A minibinder against a sigma-70 region 2 domain protein

The surface this binder covered was mostly helical, with aliphatic and aromatic side chains lying alongside a serine and positively charged arginines. It belonged to an RNA polymerase sigma-70 region 2 domain-containing protein from unclassified Gemmatimonadota.

The target sequence was: MTQPLTPDACLVERMAAGDRGAGQELAERHRLSVYARVYAMLIDPGAAEQVVVQTFDQAWRSAREFKASAASPLAWLVGIARGLAERRKRWMARSDSPIEPPRS

The starting minibinder, 81 residues long, was: SKEMERILRAQIDAQKKHAKELIGEKPSGTLEAILELLKDAEERLTEVERGNDPDAEEKLERVRDSIVIAAKLLKIYKAAQ

Backbone model:
Amino acid sequence: MTQPLTPDACLVERMAAGDRGAGQELAERHRLSVYARVYAMLIDPGAAEQVVVQTFDQAWRSAREFKASAASPLAWLVGIARGLAERRKRWMARSDSPIEPPRS
Amino acid sequence: SKEMERILRAQIDAQKKHAKELIGEKPSGTLEAILELLKDAEERLTEVERGNDPDAEEKLERVRDSIVIAAKLLKIYKAAQ
């Protein structure tokens, strides 16, 4: 019997239990997808890369709060990324000074 | 310029077609995201094509940049297969 790929929801549950390997696997699966979506919002490669890093850091920190009944894991990741990208976009729009972007 | 708009339109159409062909061969969330990036660029181009956009030059540059990034992401994706 062929073994299927671990479902994303199972990876998130393992992340919530402290499994760093599950978090790394989730990031490897979805990093390019998240990057493409964030890039579309920011049109800035460096800013998009920073938001992608922040996205998976926040996903790790909030894995216990994930509710599979409310969203798919990918939709949840995209929601985190969109929120971070929106904050970054607002900061970039008001900045005429070289102030470091906000951390989330 | 209208000529740049036609060039970028043709490039978006070609890249969308290629991404859709790849999705048809093997579904992928990454390919879907690249396709959405191209669709977002297409919407921006459409705003410029309507005319009288004071930001037309900047928007065209961003459309071109999105096309370049989409091509780059496709290369990375295909290399990982």

Every structure and every shift in binding here came from prediction, with nothing measured. Each candidate was made by mutating the incumbent, the best binder so far, and was compared with it.

Let's talk about p.Gly29Asp with p.Asp40Val, both in the binder's second helix. Together they greatly helped predicted binding, and this candidate became the incumbent. Where glycine had only grazed the target's Ser33 and Arg37, aspartate hydrogen-bonded to the serine, formed a salt bridge with the arginine and reached target Leu74. Valine settled against target Ala40, plausibly a better partner for that methyl group than a carboxylate. Either mutation could have driven the gain.

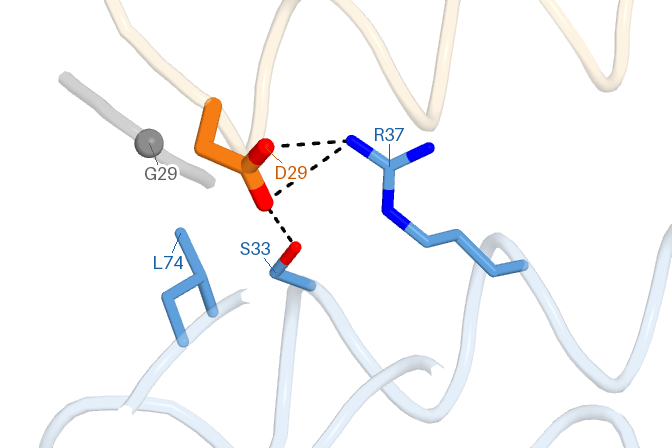
Here is p.Gly29Asp, old side chain gray and new orange, with target Ser33, Arg37 and Leu74 in blue. In every panel, a dashed line is a polar contact in that particular model; a bond that most other predictions lack is treated as absent in the text.

The predicted effect of p.Glu36Pro with p.Tyr77Ile was much weaker binding. The glutamate had lacked a steady partner and the tyrosine had only brushed target Leu32, yet the candidate could not be placed reliably. Proline, lacking a backbone amide hydrogen, may have disrupted the second helix.

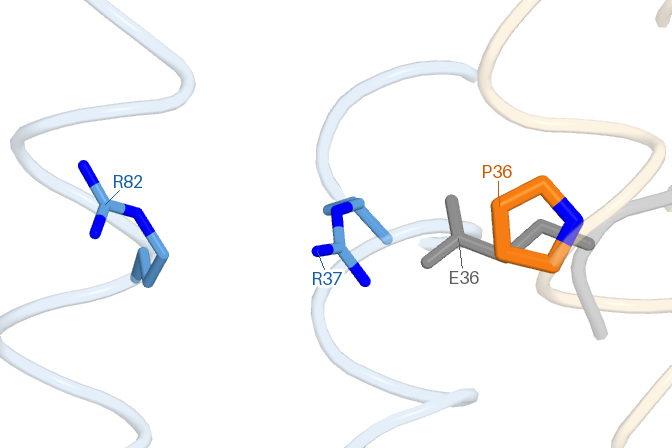
This is p.Glu36Pro with target Arg37 and Arg82.

Together, p.Leu37Phe and p.Ser66Phe seemed to diminish predicted affinity sharply. Leucine had rested on target Tyr39 and Ala40, while serine, in the third helix, had skimmed target Tyr39 and Ile43. No trustworthy complex emerged, perhaps because two new rings crowded the same patch.

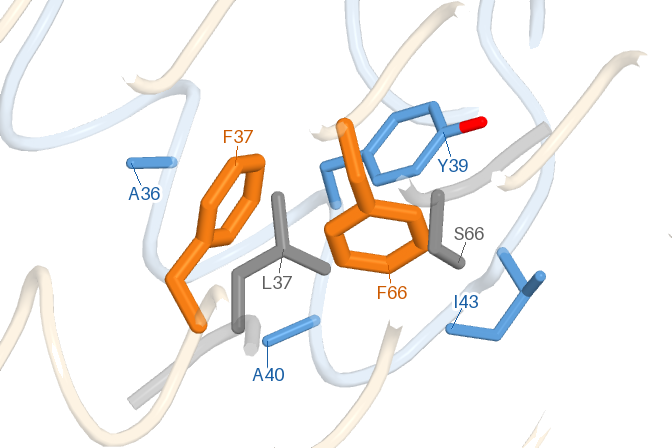
Here are p.Leu37Phe and p.Ser66Phe with target Ala36, Tyr39, Ala40 and Ile43.

The mutation p.Ile69Met left the binder's modelled hold tighter than the incumbent's, and was carried forward. From the third helix, isoleucine had contacted target Tyr39. Methionine kept that contact and added target Tyr35 and Pro45, suggesting that a longer, flexible side chain fitted better among those rings.

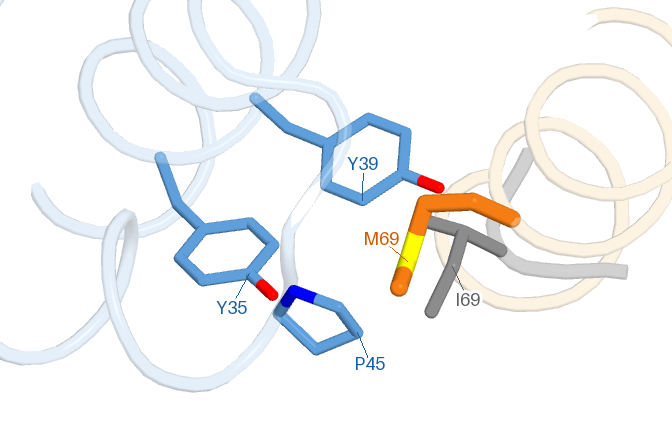
This is p.Ile69Met with target Tyr35, Tyr39 and Pro45.

The next change was p.Arg62Ile with p.Ile76Val, and the expected hold was neither tighter nor looser, so the incumbent stayed. These third-helix positions still met target Ile43 and Leu32, respectively. Apparently neither the arginine's charge nor the isoleucine's extra carbon was essential.

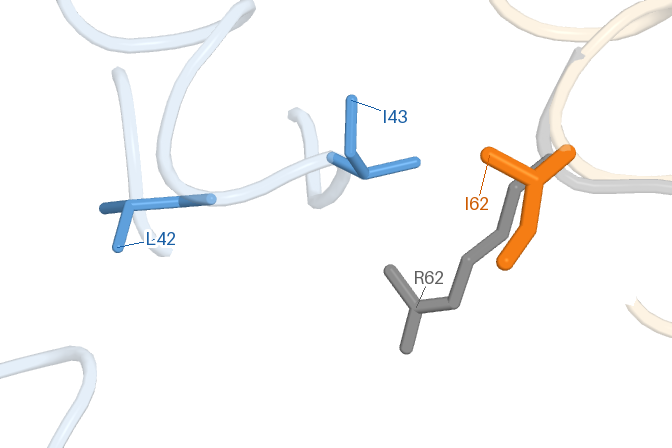
Here is p.Arg62Ile with target Leu42 and Ile43.

For the binder carrying p.Thr30Ile and p.Leu37Val, predicted association was strongly disfavored. Both second-helix positions kept their partners, with isoleucine adding target Ser33 and valine adding target Ala36. Elsewhere, though, binder Ala33 lost target Ser33, and binder Leu73 lost target Tyr35. The new shapes may have unsettled the surrounding fit.

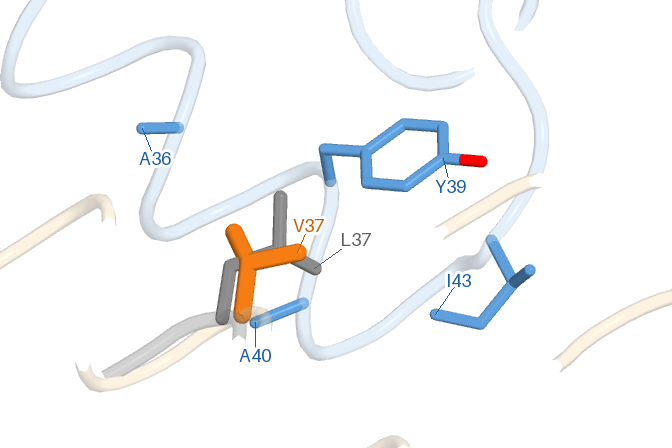
This is p.Leu37Val with target Ala36, Tyr39, Ala40 and Ile43.

Let's turn to p.Ile34Val, p.Arg62Lys and p.Leu73Phe. They badly hurt predicted binding. Valine lost a faint contact with target Ala36, and lysine stayed against target Ile43. Phenylalanine added target Leu32 and Tyr39 to the leucine's partners, Tyr35 and Ala36, but binder Met69 lost Tyr35. The ring may have displaced its neighbor.

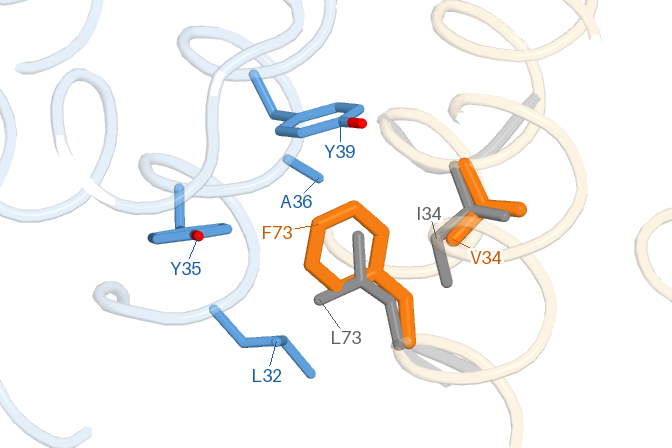
Here are p.Leu73Phe and p.Ile34Val with target Leu32, Tyr35, Ala36 and Tyr39.

The computed effect of p.Ala33Ile with p.Leu73Tyr was far weaker binding. Alanine had sat against target Ser33 and Arg37, and leucine against target Tyr35 and Ala36. With both enlarged, the bound arrangement became uncertain, possibly for lack of room.

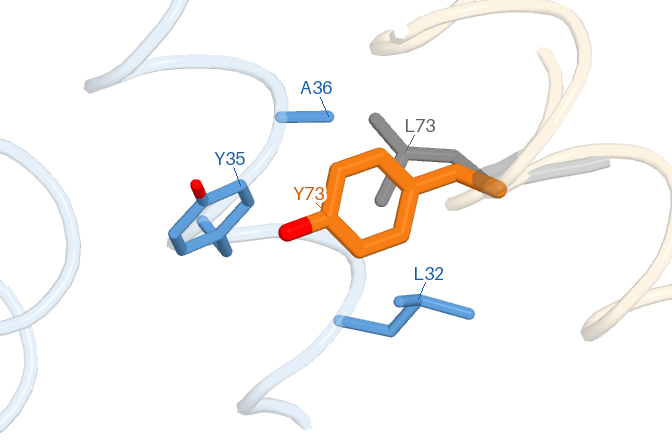
Here p.Leu73Tyr is laid onto the incumbent's pose, with target Leu32, Tyr35 and Ala36.

On its own, p.Tyr77His seemed to leave predicted affinity intact, and the incumbent remained. Either ring, near the end of the third helix, only brushed target Leu32, as one would expect of a peripheral position.

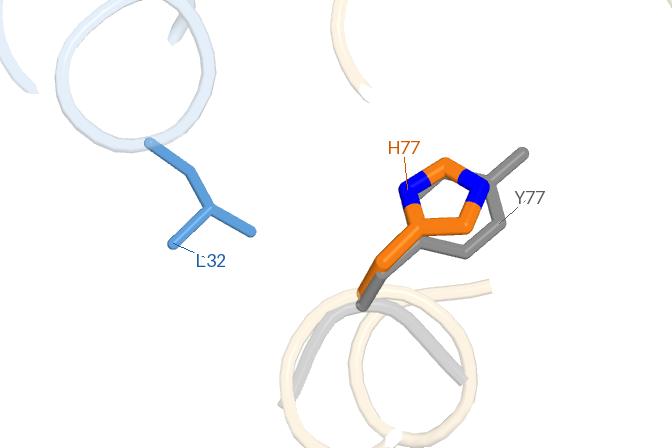
This is p.Tyr77His with target Leu32.

The combination of p.Asp29Leu, p.Leu37Gln and p.Arg62Met left the modelled hold much looser. In the incumbent, the aspartate had met target Leu74, the leucine Tyr39 and Ala40, and the arginine Ile43. The candidate had no dependable placement. Removing the acid near target Arg37, or putting a polar amide on a nonpolar patch, could have been responsible.

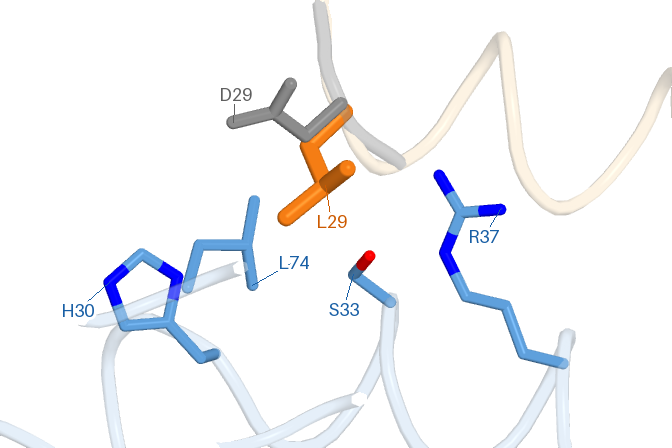
Here p.Asp29Leu is laid onto the incumbent's pose, with target His30, Ser33, Arg37 and Leu74.

Another change paired p.Thr30Tyr with p.Glu32Trp, and the expected hold was far looser. Tyrosine kept the threonine's contact with target Leu32 and added a backbone hydrogen bond with target Ser33. Tryptophan found no steady partner where glutamate had grazed target Arg37, and binder Ile76 lost target Leu32. The added bulk may have pried that edge apart.

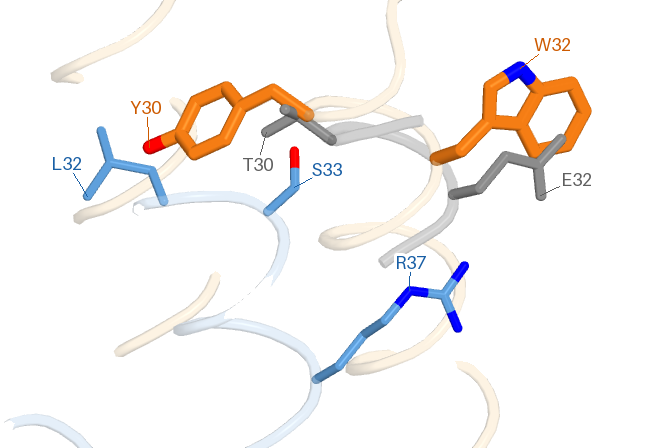
Here are p.Thr30Tyr and p.Glu32Trp with target Leu32, Ser33 and Arg37.

For the candidate carrying p.Leu37Tyr, p.Ser66Ile and p.Tyr77Lys, computed association was heavily disfavored, and no convincing complex formed. Binder positions 37 and 66 had both faced target Tyr39, so crowding was again plausible, although the lysine could also have contributed.

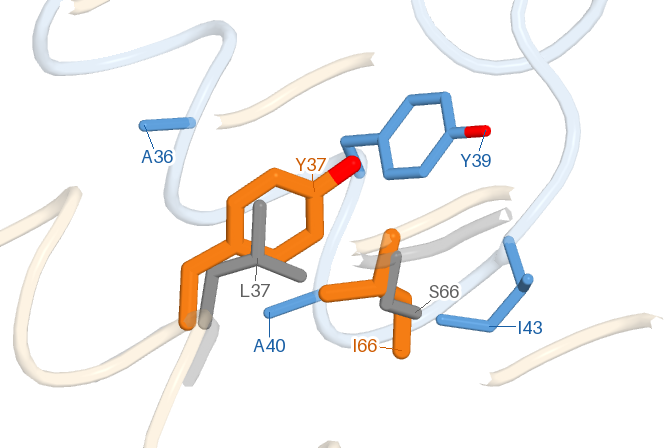
These are p.Leu37Tyr and p.Ser66Ile with target Ala36, Tyr39, Ala40 and Ile43.

Let's consider p.Ser66Pro with p.Leu73Tyr. They hurt predicted binding severely, and the binder shifted. Proline pressed on target Tyr39, while tyrosine traded target Tyr35 and Ala36 for Leu32. The second helix gained some contacts, but its Asp29, Thr30 and Ala33 lost target Leu74, Leu32 and Arg37, respectively. A distorted helix or an oversized ring might have forced the move.

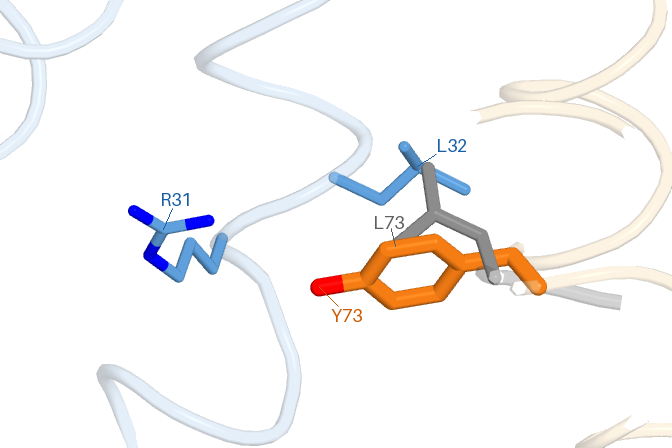
This is p.Leu73Tyr with target Arg31 and Leu32, the old binder laid onto the new pose.

The expected effect of p.Arg62Met with p.Leu73Lys was a steep weakening of binding. The candidate's position on the target was unresolved. Methionine might have suited target Ile43, but lysine brought a charge where leucine had covered target Tyr35 and Ala36, and burying a charge is usually costly.

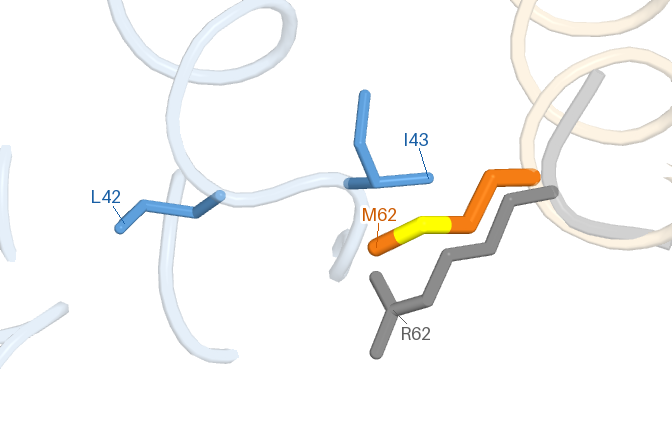
Here p.Arg62Met is laid onto the incumbent's pose, with target Leu42 and Ile43.

Combined, p.Leu37Phe, p.Val40Leu and p.Arg62Leu seemed to diminish predicted affinity greatly. Position 37 still met target Tyr39 and Ala40, position 40 still skimmed that alanine, and position 62 still met target Ile43. The contacts did not explain this loss.

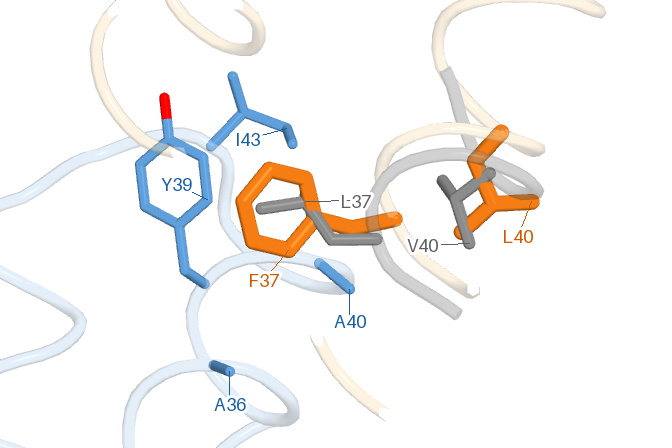
Here are p.Leu37Phe and p.Val40Leu with target Ala36, Tyr39, Ala40 and Ile43.

The mutations p.Ala19Leu, p.Lys39Asp and p.Asp65Leu left the modelled hold tighter, and all three entered the incumbent. Positions 19 and 39, in the first and second helices, had no steady target contact before or after. At 65, an aspartate that had grazed target Tyr39 gave way to a leucine against target Ile43, a natural hydrophobic pairing. Binder Asp29 also recovered its bonds to target Ser33 and Arg37, absent in the previous incumbent, and binder Glu36 formed a salt bridge with that arginine. No single mutation could be credited.

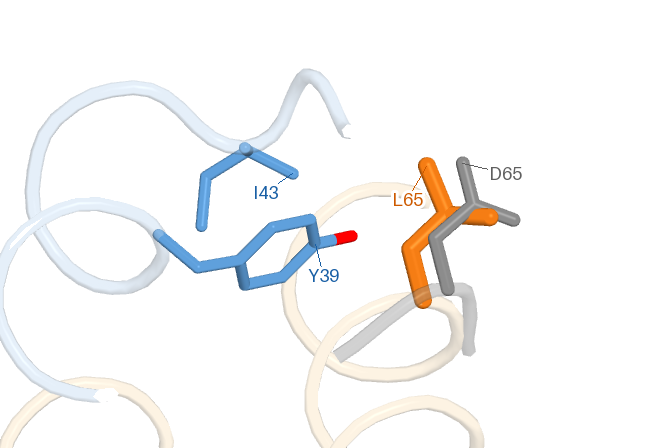
This is p.Asp65Leu with target Tyr39 and Ile43.

The next change was p.Arg62Tyr with p.Leu73Phe, and the expected hold was much looser. Tyrosine stayed on target Ile43 and hydrogen-bonded to the backbone of target Ala40. Phenylalanine again added target Leu32 and Tyr39, and binder Met69 again lost target Tyr35, strengthening the suspicion that the two side chains competed for space.

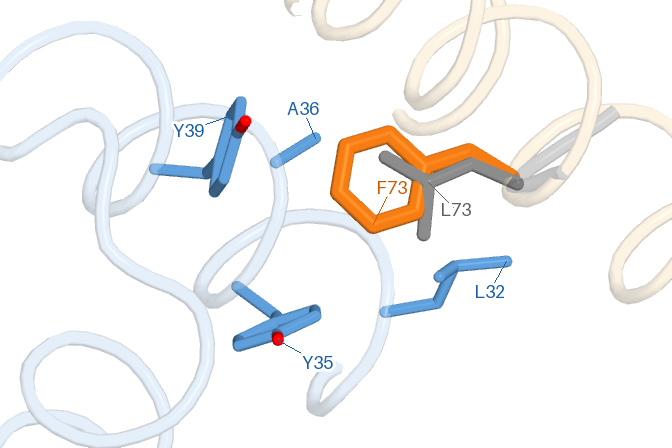
Here is p.Leu73Phe with target Leu32, Tyr35, Ala36 and Tyr39.

For the binder carrying p.Arg62Lys and p.Val63Ile, predicted association was on par with the incumbent, which was kept. Lysine, like arginine, lay against target Ile43, presumably through its aliphatic stem. Neither residue at position 63 steadily engaged the target.

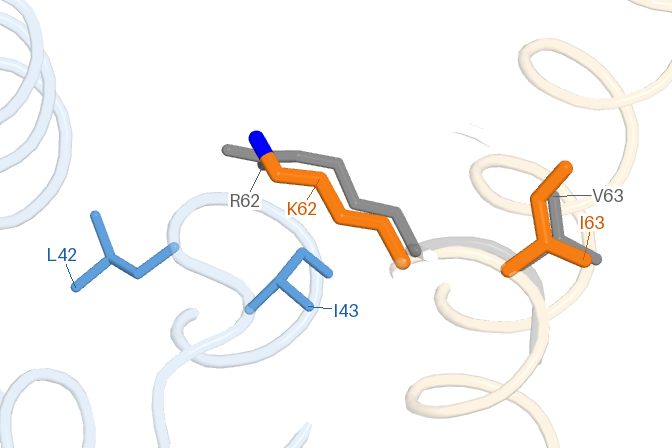
These are p.Arg62Lys and p.Val63Ile with target Leu42 and Ile43.

The best design overall, predicted to bind far better than the start, carried p.Ala19Leu, p.Gly29Asp, p.Lys39Asp, p.Asp40Val, p.Asp65Leu and p.Ile69Met.

Its sequence was: SKEMERILRAQIDAQKKHLKELIGEKPSDTLEAILELLDVAEERLTEVERGNDPDAEEKLERVRLSIVMAAKLLKIYKAAQ

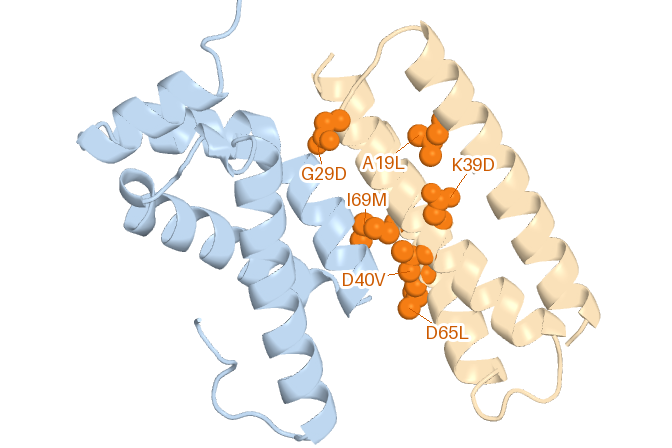
The whole final complex has the target in pale blue, the binder in pale orange and the side chains that differ from the start as orange spheres.

So what did this target want? On the binder's second helix, the predictions favored acids facing the polar patch: Asp29 for target Ser33 and Arg37, and Glu36 for target Arg37 and Arg82. Beside them they favored compact Thr30, Ala33 and Val40, with Leu37 covering target Tyr39 and Ala40. On the third helix they favored nonaromatic hydrophobic side chains: Leu65 on target Ile43, Met69 among target Tyr35, Tyr39 and Pro45, and Leu73 on target Tyr35 and Ala36. Binder positions 62, 76 and 77 allowed some variation.

The things to avoid appeared to be prolines within these helices, new aromatic bulk at the interface, and replacement of binder Leu37 or Leu73. Every candidate that changed either leucine was predicted to bind far worse, though always with other mutations present. Several of those gained local contacts, so the fit of the whole face seemed to matter more than the reach of any one side chain.